# Side-chain preferences of a minibinder against a MarR family regulator

The target is a DNA-binding transcriptional regulator of the MarR family from Paenibacillus. Its site consists mainly of helices, with adjoining loops, and presents both nonpolar and charged side chains.

Target sequence, possibly one domain of the protein: MPKQALPKSVYEQLAEFRYTLRKFIHFSECAAREMGLTPQQHQLLLAIQGYPGRDYATISELAERLQVTHHACVGLATRCGQSELVARRPNPDDARSVHLTLTPKGLELLERLSAVHLQQIQDLQLIMPSPPNA

Starting minibinder, 74 residues: MDELFRAYAVAFEGMKRAARLLRRMIKEETDPDSLRELQAVYAEVLEAVDLMEADLRVFERDRARERAANGEPQ

Co-folded model of the target and the binder:
Amino acid sequence: MPKQALPKSVYEQLAEFRYTLRKFIHFSECAAREMGLTPQQHQLLLAIQGYPGRDYATISELAERLQVTHHACVGLATRCGQSELVARRPNPDDARSVHLTLTPKGLELLERLSAVHLQQIQDLQLIMPSPPNA
Amino acid sequence: MDELFRAYAVAFEGMKRAARLLRRMIKEETDPDSLRELQAVYAEVLEAVDLMEADLRVFERDRARERAANGEPQ
């Protein structure tokens, strides 16, 4: 019964918003999969290119950002390297580590995925729920 | 910044507003089924926020590199 805080129209807006959002996320996952990327590989490329303040990172830094073990991150970086998406460069400040960067192929792939998101969001009509106090 | 980038940035700000609204709704919700549904939507919104933020960082870094390569003031 009675004193529900939100009107029916807000629940209708929420449902439509969820539907549109699910389409966006699903489309993003399908696009990555069609380009041959697992979600973890896509996240690695994003973490490298979007690393705060620079466009490279070490395995330890990426493992922390991705919340995986160092060993798992090495494996992920190796698989991305085998696909020619990332490259290793010497770290001038620490010979025990290397800098991971995106190759031109990796950067192009990531940029294509991001461009797909731009196109999709243009078609997205978000109907955001509104509280009744406005 | 071109029109597509600006539209994406506007959508990103809208997504962050949706996240804040959903978090408030979750704090006030007492029905277990409604709460579970709101939490599922909230998780989806946070996923979108993370993705869009990363995309914008990629675009911003690409533009900075292009300006530097073209000799533009920094």

None of these binders has been made or assayed, so all structures and binding effects are predictions. Each design alters the binder and is compared with the current lead, initially the starting sequence.

## 1. Tyr8 to Val and Arg61 to Gln

Tyr8, in the binder's first helix, rests against target His117, Leu118 and Ile121. Arg61, in the second, hydrogen-bonds to the backbone of target Arg54 and touches Asp55. Computed binding goes down sharply. The variant cannot be placed reliably, and neither substitution can be blamed alone.

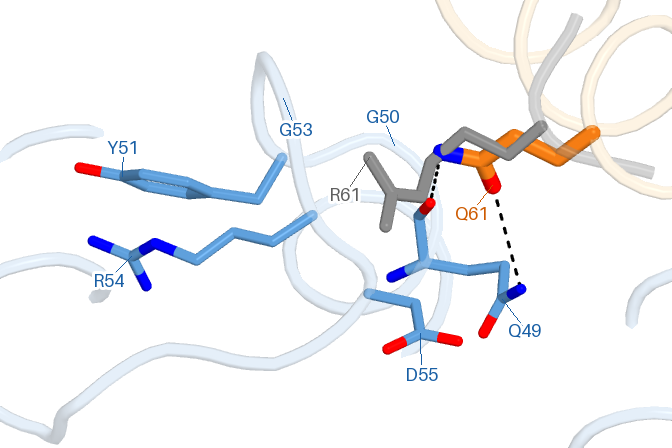
Arg61 to Gln, with the old side chain gray, the new one orange and target residues, including Arg54 and Asp55, blue. Each close-up shows one of several predicted models, with close polar atoms joined by dashes; the description keeps to bonds found in a majority of the models.

## 2. Met52 to Leu and Arg61 to Gln

The same substitution of Arg61 now accompanies one at Met52, a second-helix residue touching target Ile121. The modelled interaction gets weaker, and its geometry is uncertain. The smaller loss suggests that, alongside Gln61, Leu52 is less damaging than Val8.

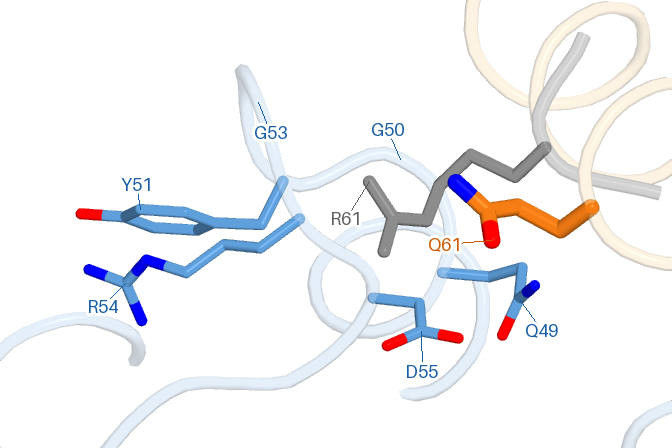
Arg61 to Gln beside target Gln49, Tyr51, Arg54 and Asp55.

## 3. Arg17 to Leu and Arg61 to Glu

Arg17, in the first helix, has no lasting target contact, whereas Arg61 meets target Arg54 and Asp55. A much weaker modelled interaction results, with no dependable structure. Glu61 might be repelled by target Asp55, although its effect is not isolated.

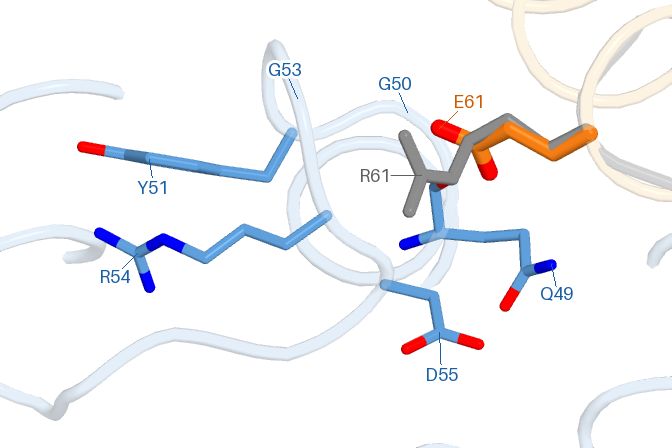
Arg61 to Glu, overlaid on the earlier pose, near target Arg54 and Asp55.

## 4. Glu47 to Arg and Leu51 to Glu

Midway along the second helix, Glu47 touches target Ile25 and lies near the like-charged Glu29, while Leu51 contacts target Phe24 and His117. Computed binding goes down, leaving the new contacts unresolved. Burying a carboxylate at position 51 could outweigh any relief of repulsion at position 47.

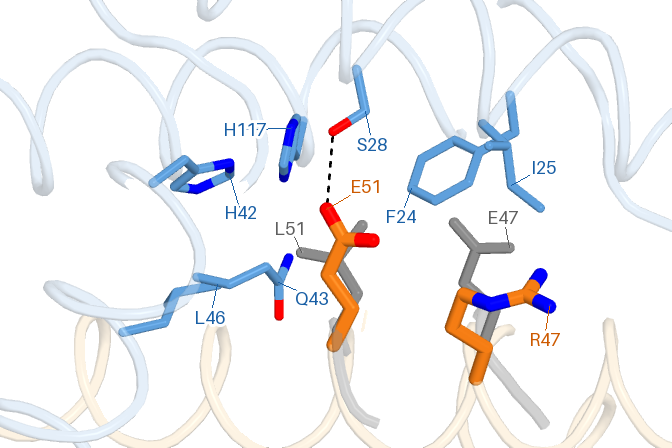
Glu47 to Arg and Leu51 to Glu, with target Phe24, Ile25 and His117.

## 5. Val58 to Phe

Val58, late in the second helix, sits against target Gln49 and Leu110. Computed binding is essentially unchanged, and valine stays. The ring keeps both partners and adds target Leu107, Glu111 and Ser114, while binder Asp62 loses contact with Glu111. There appears to be room for bulk here, but little reward.

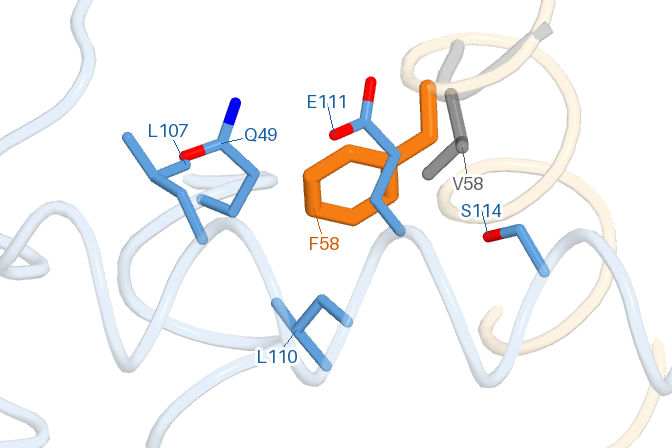
Val58 to Phe, with the old binder overlaid on the new pose, among target Gln49, Leu107, Leu110, Glu111 and Ser114.

## 6. Asp55 to Ile

From the second helix, Asp55 hydrogen-bonds to target Ser114 and His117. With isoleucine, the modelled interaction gets weaker. No trustworthy arrangement emerges, but a hydrocarbon side chain cannot make those bonds, which probably explains the loss.

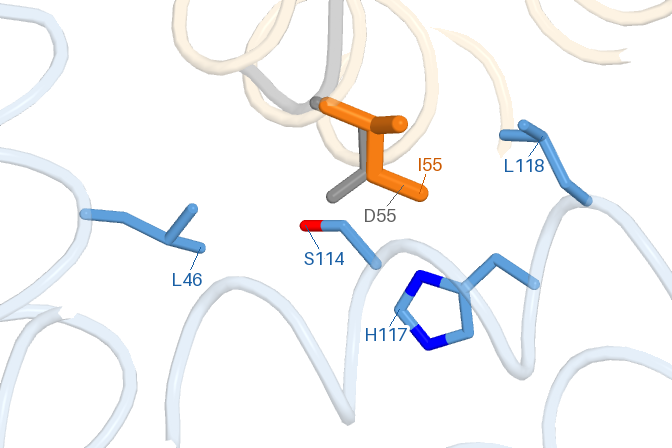
Asp55 to Ile, overlaid on the earlier pose, near target Ser114 and His117.

## 7. Ala18 to Ile and Asp55 to Ala

Ala18, in the first helix, lies against target Phe17 and Met128, and Asp55 bonds to target Ser114 and His117. Replacing both sends computed binding far down, and the binder's placement becomes doubtful. Lost hydrogen bonds and crowding at position 18 may both contribute.

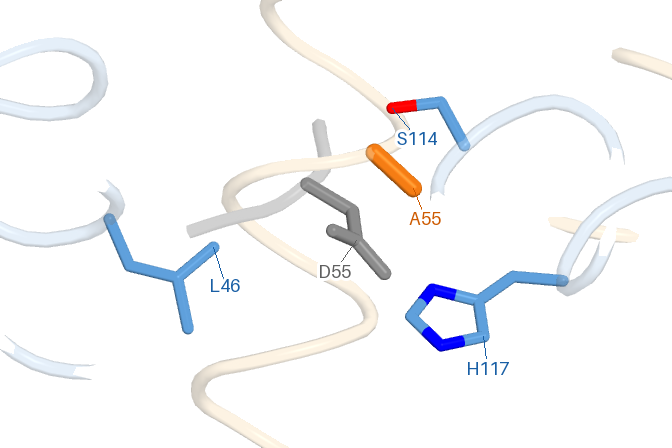
Asp55 to Ala, with target Leu46, Ser114 and His117.

## 8. Asp33 to Glu

Asp33, early in the second helix, has no persistent target partner. The modelled interaction holds about level, so the current lead stands. Glu33 also makes no stable contact, and despite some shifts elsewhere, this charge-preserving substitution seems neutral.

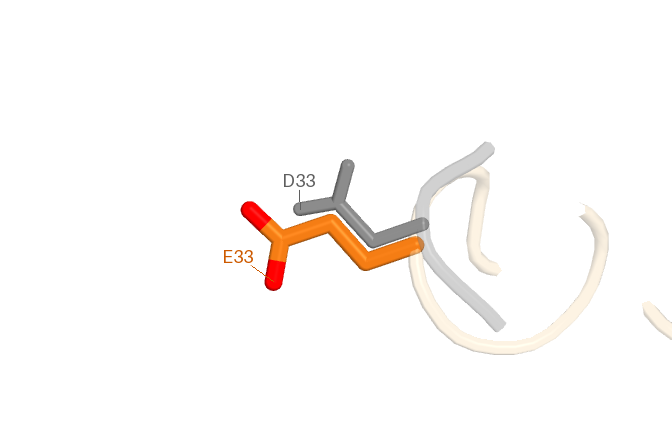
Asp33 to Glu, with the old binder overlaid on the new pose and no target residue near enough to draw.

## 9. Met52 to Glu

Met52, the neighbour of target Ile121, is now replaced alone. Computed binding drops steeply. Although the new contacts cannot be assigned, a likely cause is the cost of stripping water from a charge beside a nonpolar surface.

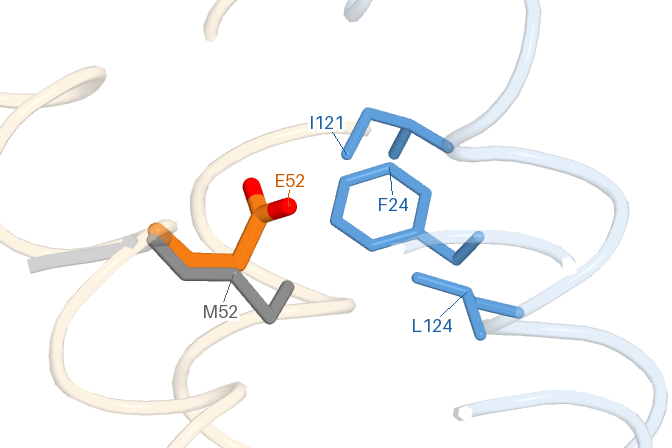
Met52 to Glu near target Phe24, Ile121 and Leu124.

## 10. Ala48 to Val

Ala48, in the middle of the second helix, only grazes target Leu21 and Ile25. Computed binding goes up, and this design becomes the current lead. Val48 engages both residues and also target Phe24, so its added methyl groups probably fill a hydrophobic gap. Elsewhere, binder Arg57 gains a hydrogen bond to the backbone of target Gly50.

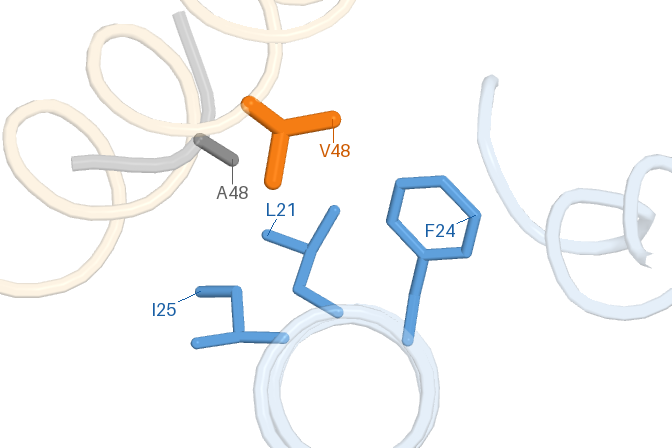
Ala48 to Val, with target Leu21, Phe24 and Ile25.

## 11. Glu44 to Asp

One turn earlier, Glu44 forms salt bridges with target Arg18 and Arg22. The modelled interaction gets stronger, and the substitution is carried forward. Asp44 keeps the bridge to Arg18 and touches target Leu21, but lacks the Arg22 bridge in this model. These contacts do not readily explain the gain.

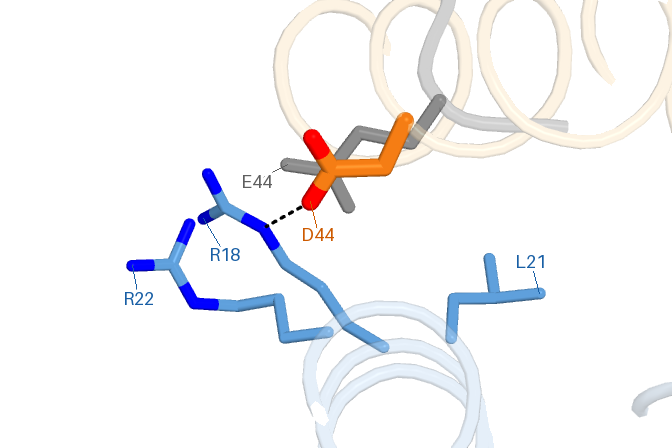
Glu44 to Asp beside target Arg18, Leu21 and Arg22.

## 12. Tyr8 to His

In the current lead, Tyr8 nestles among target Phe24, His117, Leu118 and Ile121. Histidine makes the modelled interaction far weaker. It retains only Leu118 and Ile121, suggesting that a smaller, more polar ring cannot span this patch.

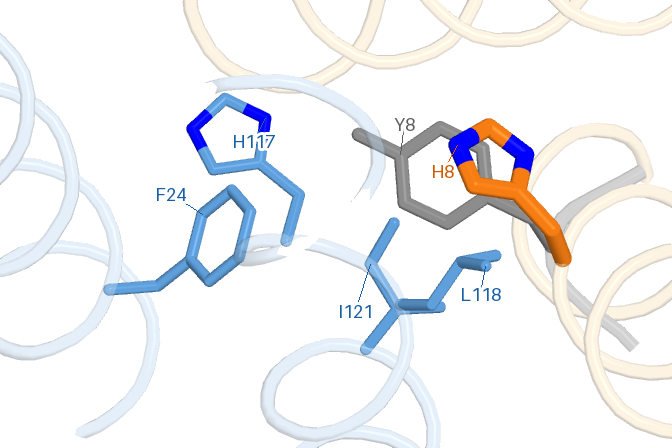
Tyr8 to His among target Phe24, His117, Leu118 and Ile121.

## 13. Glu37 to Phe and Ala54 to Gly

Both positions are in the second helix, where Glu37 touches target Tyr11 and Ala54 touches target Leu46. Together the substitutions raise computed binding, and both are kept. Phe37 covers target Tyr11, Leu14 and Ala15, whereas Gly54 scarcely reaches Leu46. The added nonpolar contact is a plausible cause, but this design cannot separate the two effects.

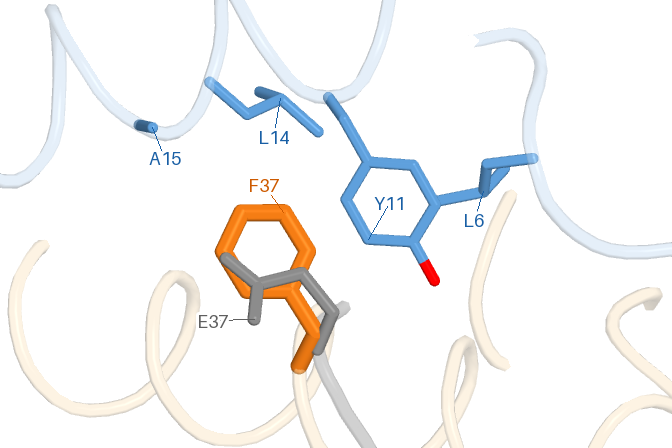
Glu37 to Phe, with target Leu6, Tyr11, Leu14 and Ala15.

## 14. Phe37 to Arg

The ring lying on target Tyr11, Leu14 and Ala15 is exchanged for a positively charged side chain. Computed binding goes down, so phenylalanine remains. Arg37 reaches only Tyr11. Since Gly54 is unchanged, the comparison supports a contribution from the ring itself.

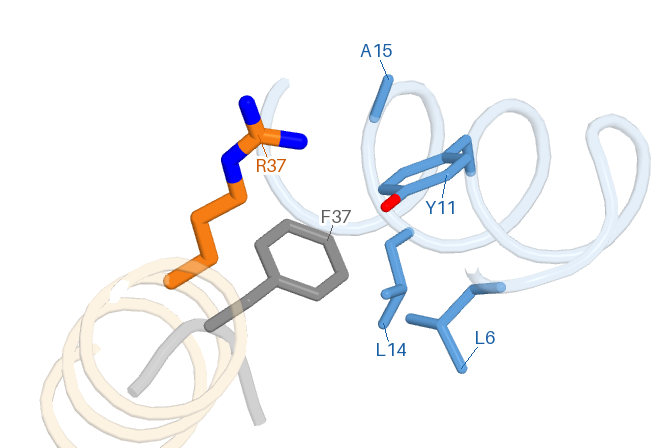
Phe37 to Arg near target Leu6, Tyr11, Leu14 and Ala15.

## 15. Phe59 to Val

Phe59, late in the second helix, contacts target Ser114, Ala115 and Leu118. The modelled interaction strengthens, giving a new current lead. Val59 keeps Ser114 and Leu118, while binder Leu4 and Phe5 gain contacts with target Gln119 and Leu118, respectively. The smaller residue may let the first helix settle closer.

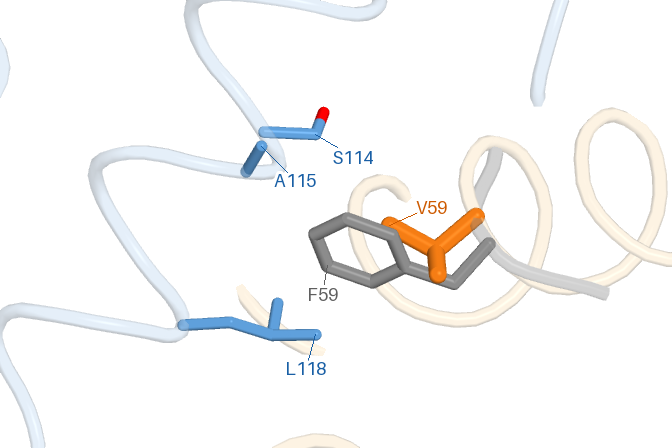
Phe59 to Val beside target Ser114, Ala115 and Leu118.

## 16. Val48 to Tyr

Val48 sits between target Leu21, Phe24 and Ile25. With tyrosine there, computed binding falls. The ring trades Ile25 for target Leu126, and binder Phe5, Tyr8 and Met15 lose contact with target Leu118, Phe24 and Leu126, respectively. Tyrosine seems to overfill a space that alanine underfills.

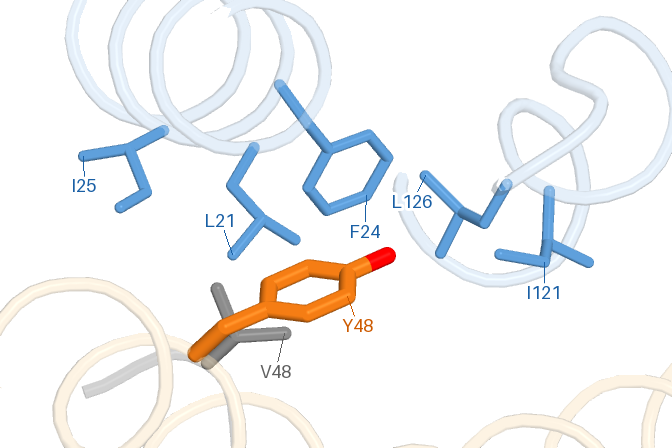
Val48 to Tyr among target Leu21, Phe24, Ile25 and Leu126.

## What the predictions favor

Design 15 ranks highest, with computed binding far above that of the start. It carries Glu37 to Phe, Glu44 to Asp, Ala48 to Val, Ala54 to Gly and Phe59 to Val.

Final sequence: MDELFRAYAVAFEGMKRAARLLRRMIKEETDPDSLRFLQAVYADVLEVVDLMEGDLRVVERDRARERAANGEPQ

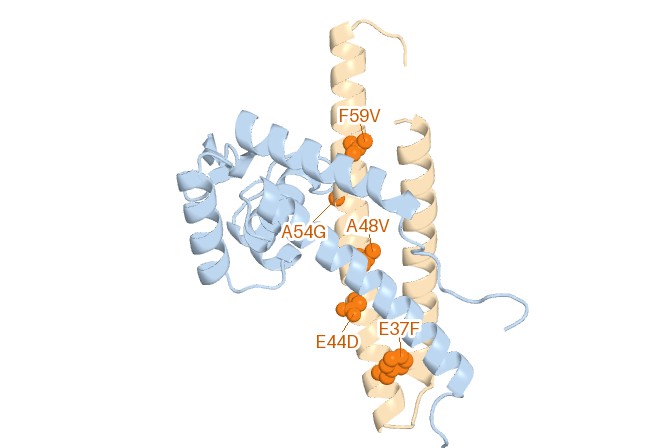
The final complex, with the target pale blue, the binder pale orange and side chains that differ from the start as orange spheres.

The predictions favor a closely fitted hydrophobic centre. It calls for a large aromatic residue at binder position 8, against target Phe24, His117, Leu118 and Ile121, and a compact branched one at 48, against target Leu21, Phe24 and Ile25. Phenylalanine suits position 37, and valine is preferred to phenylalanine at 59.

Polar contacts border this centre. In the final model, binder Asp44 bridges both target Arg18 and Arg22, and binder Asp55 hydrogen-bonds to target Ser114 and His117. Binder Arg61 bonds to the backbone of target Gln49, Tyr51 and Arg54. Keeping it, like keeping binder Leu51, looks prudent, though the evidence for both comes from paired substitutions.

The models disfavor a smaller residue at binder position 8, arginine at 37, a bulky ring at 48, an acid at 52 and a nonpolar side chain at 55. Extra bulk at 58 brings no predicted benefit, so fit appears to matter more than size alone.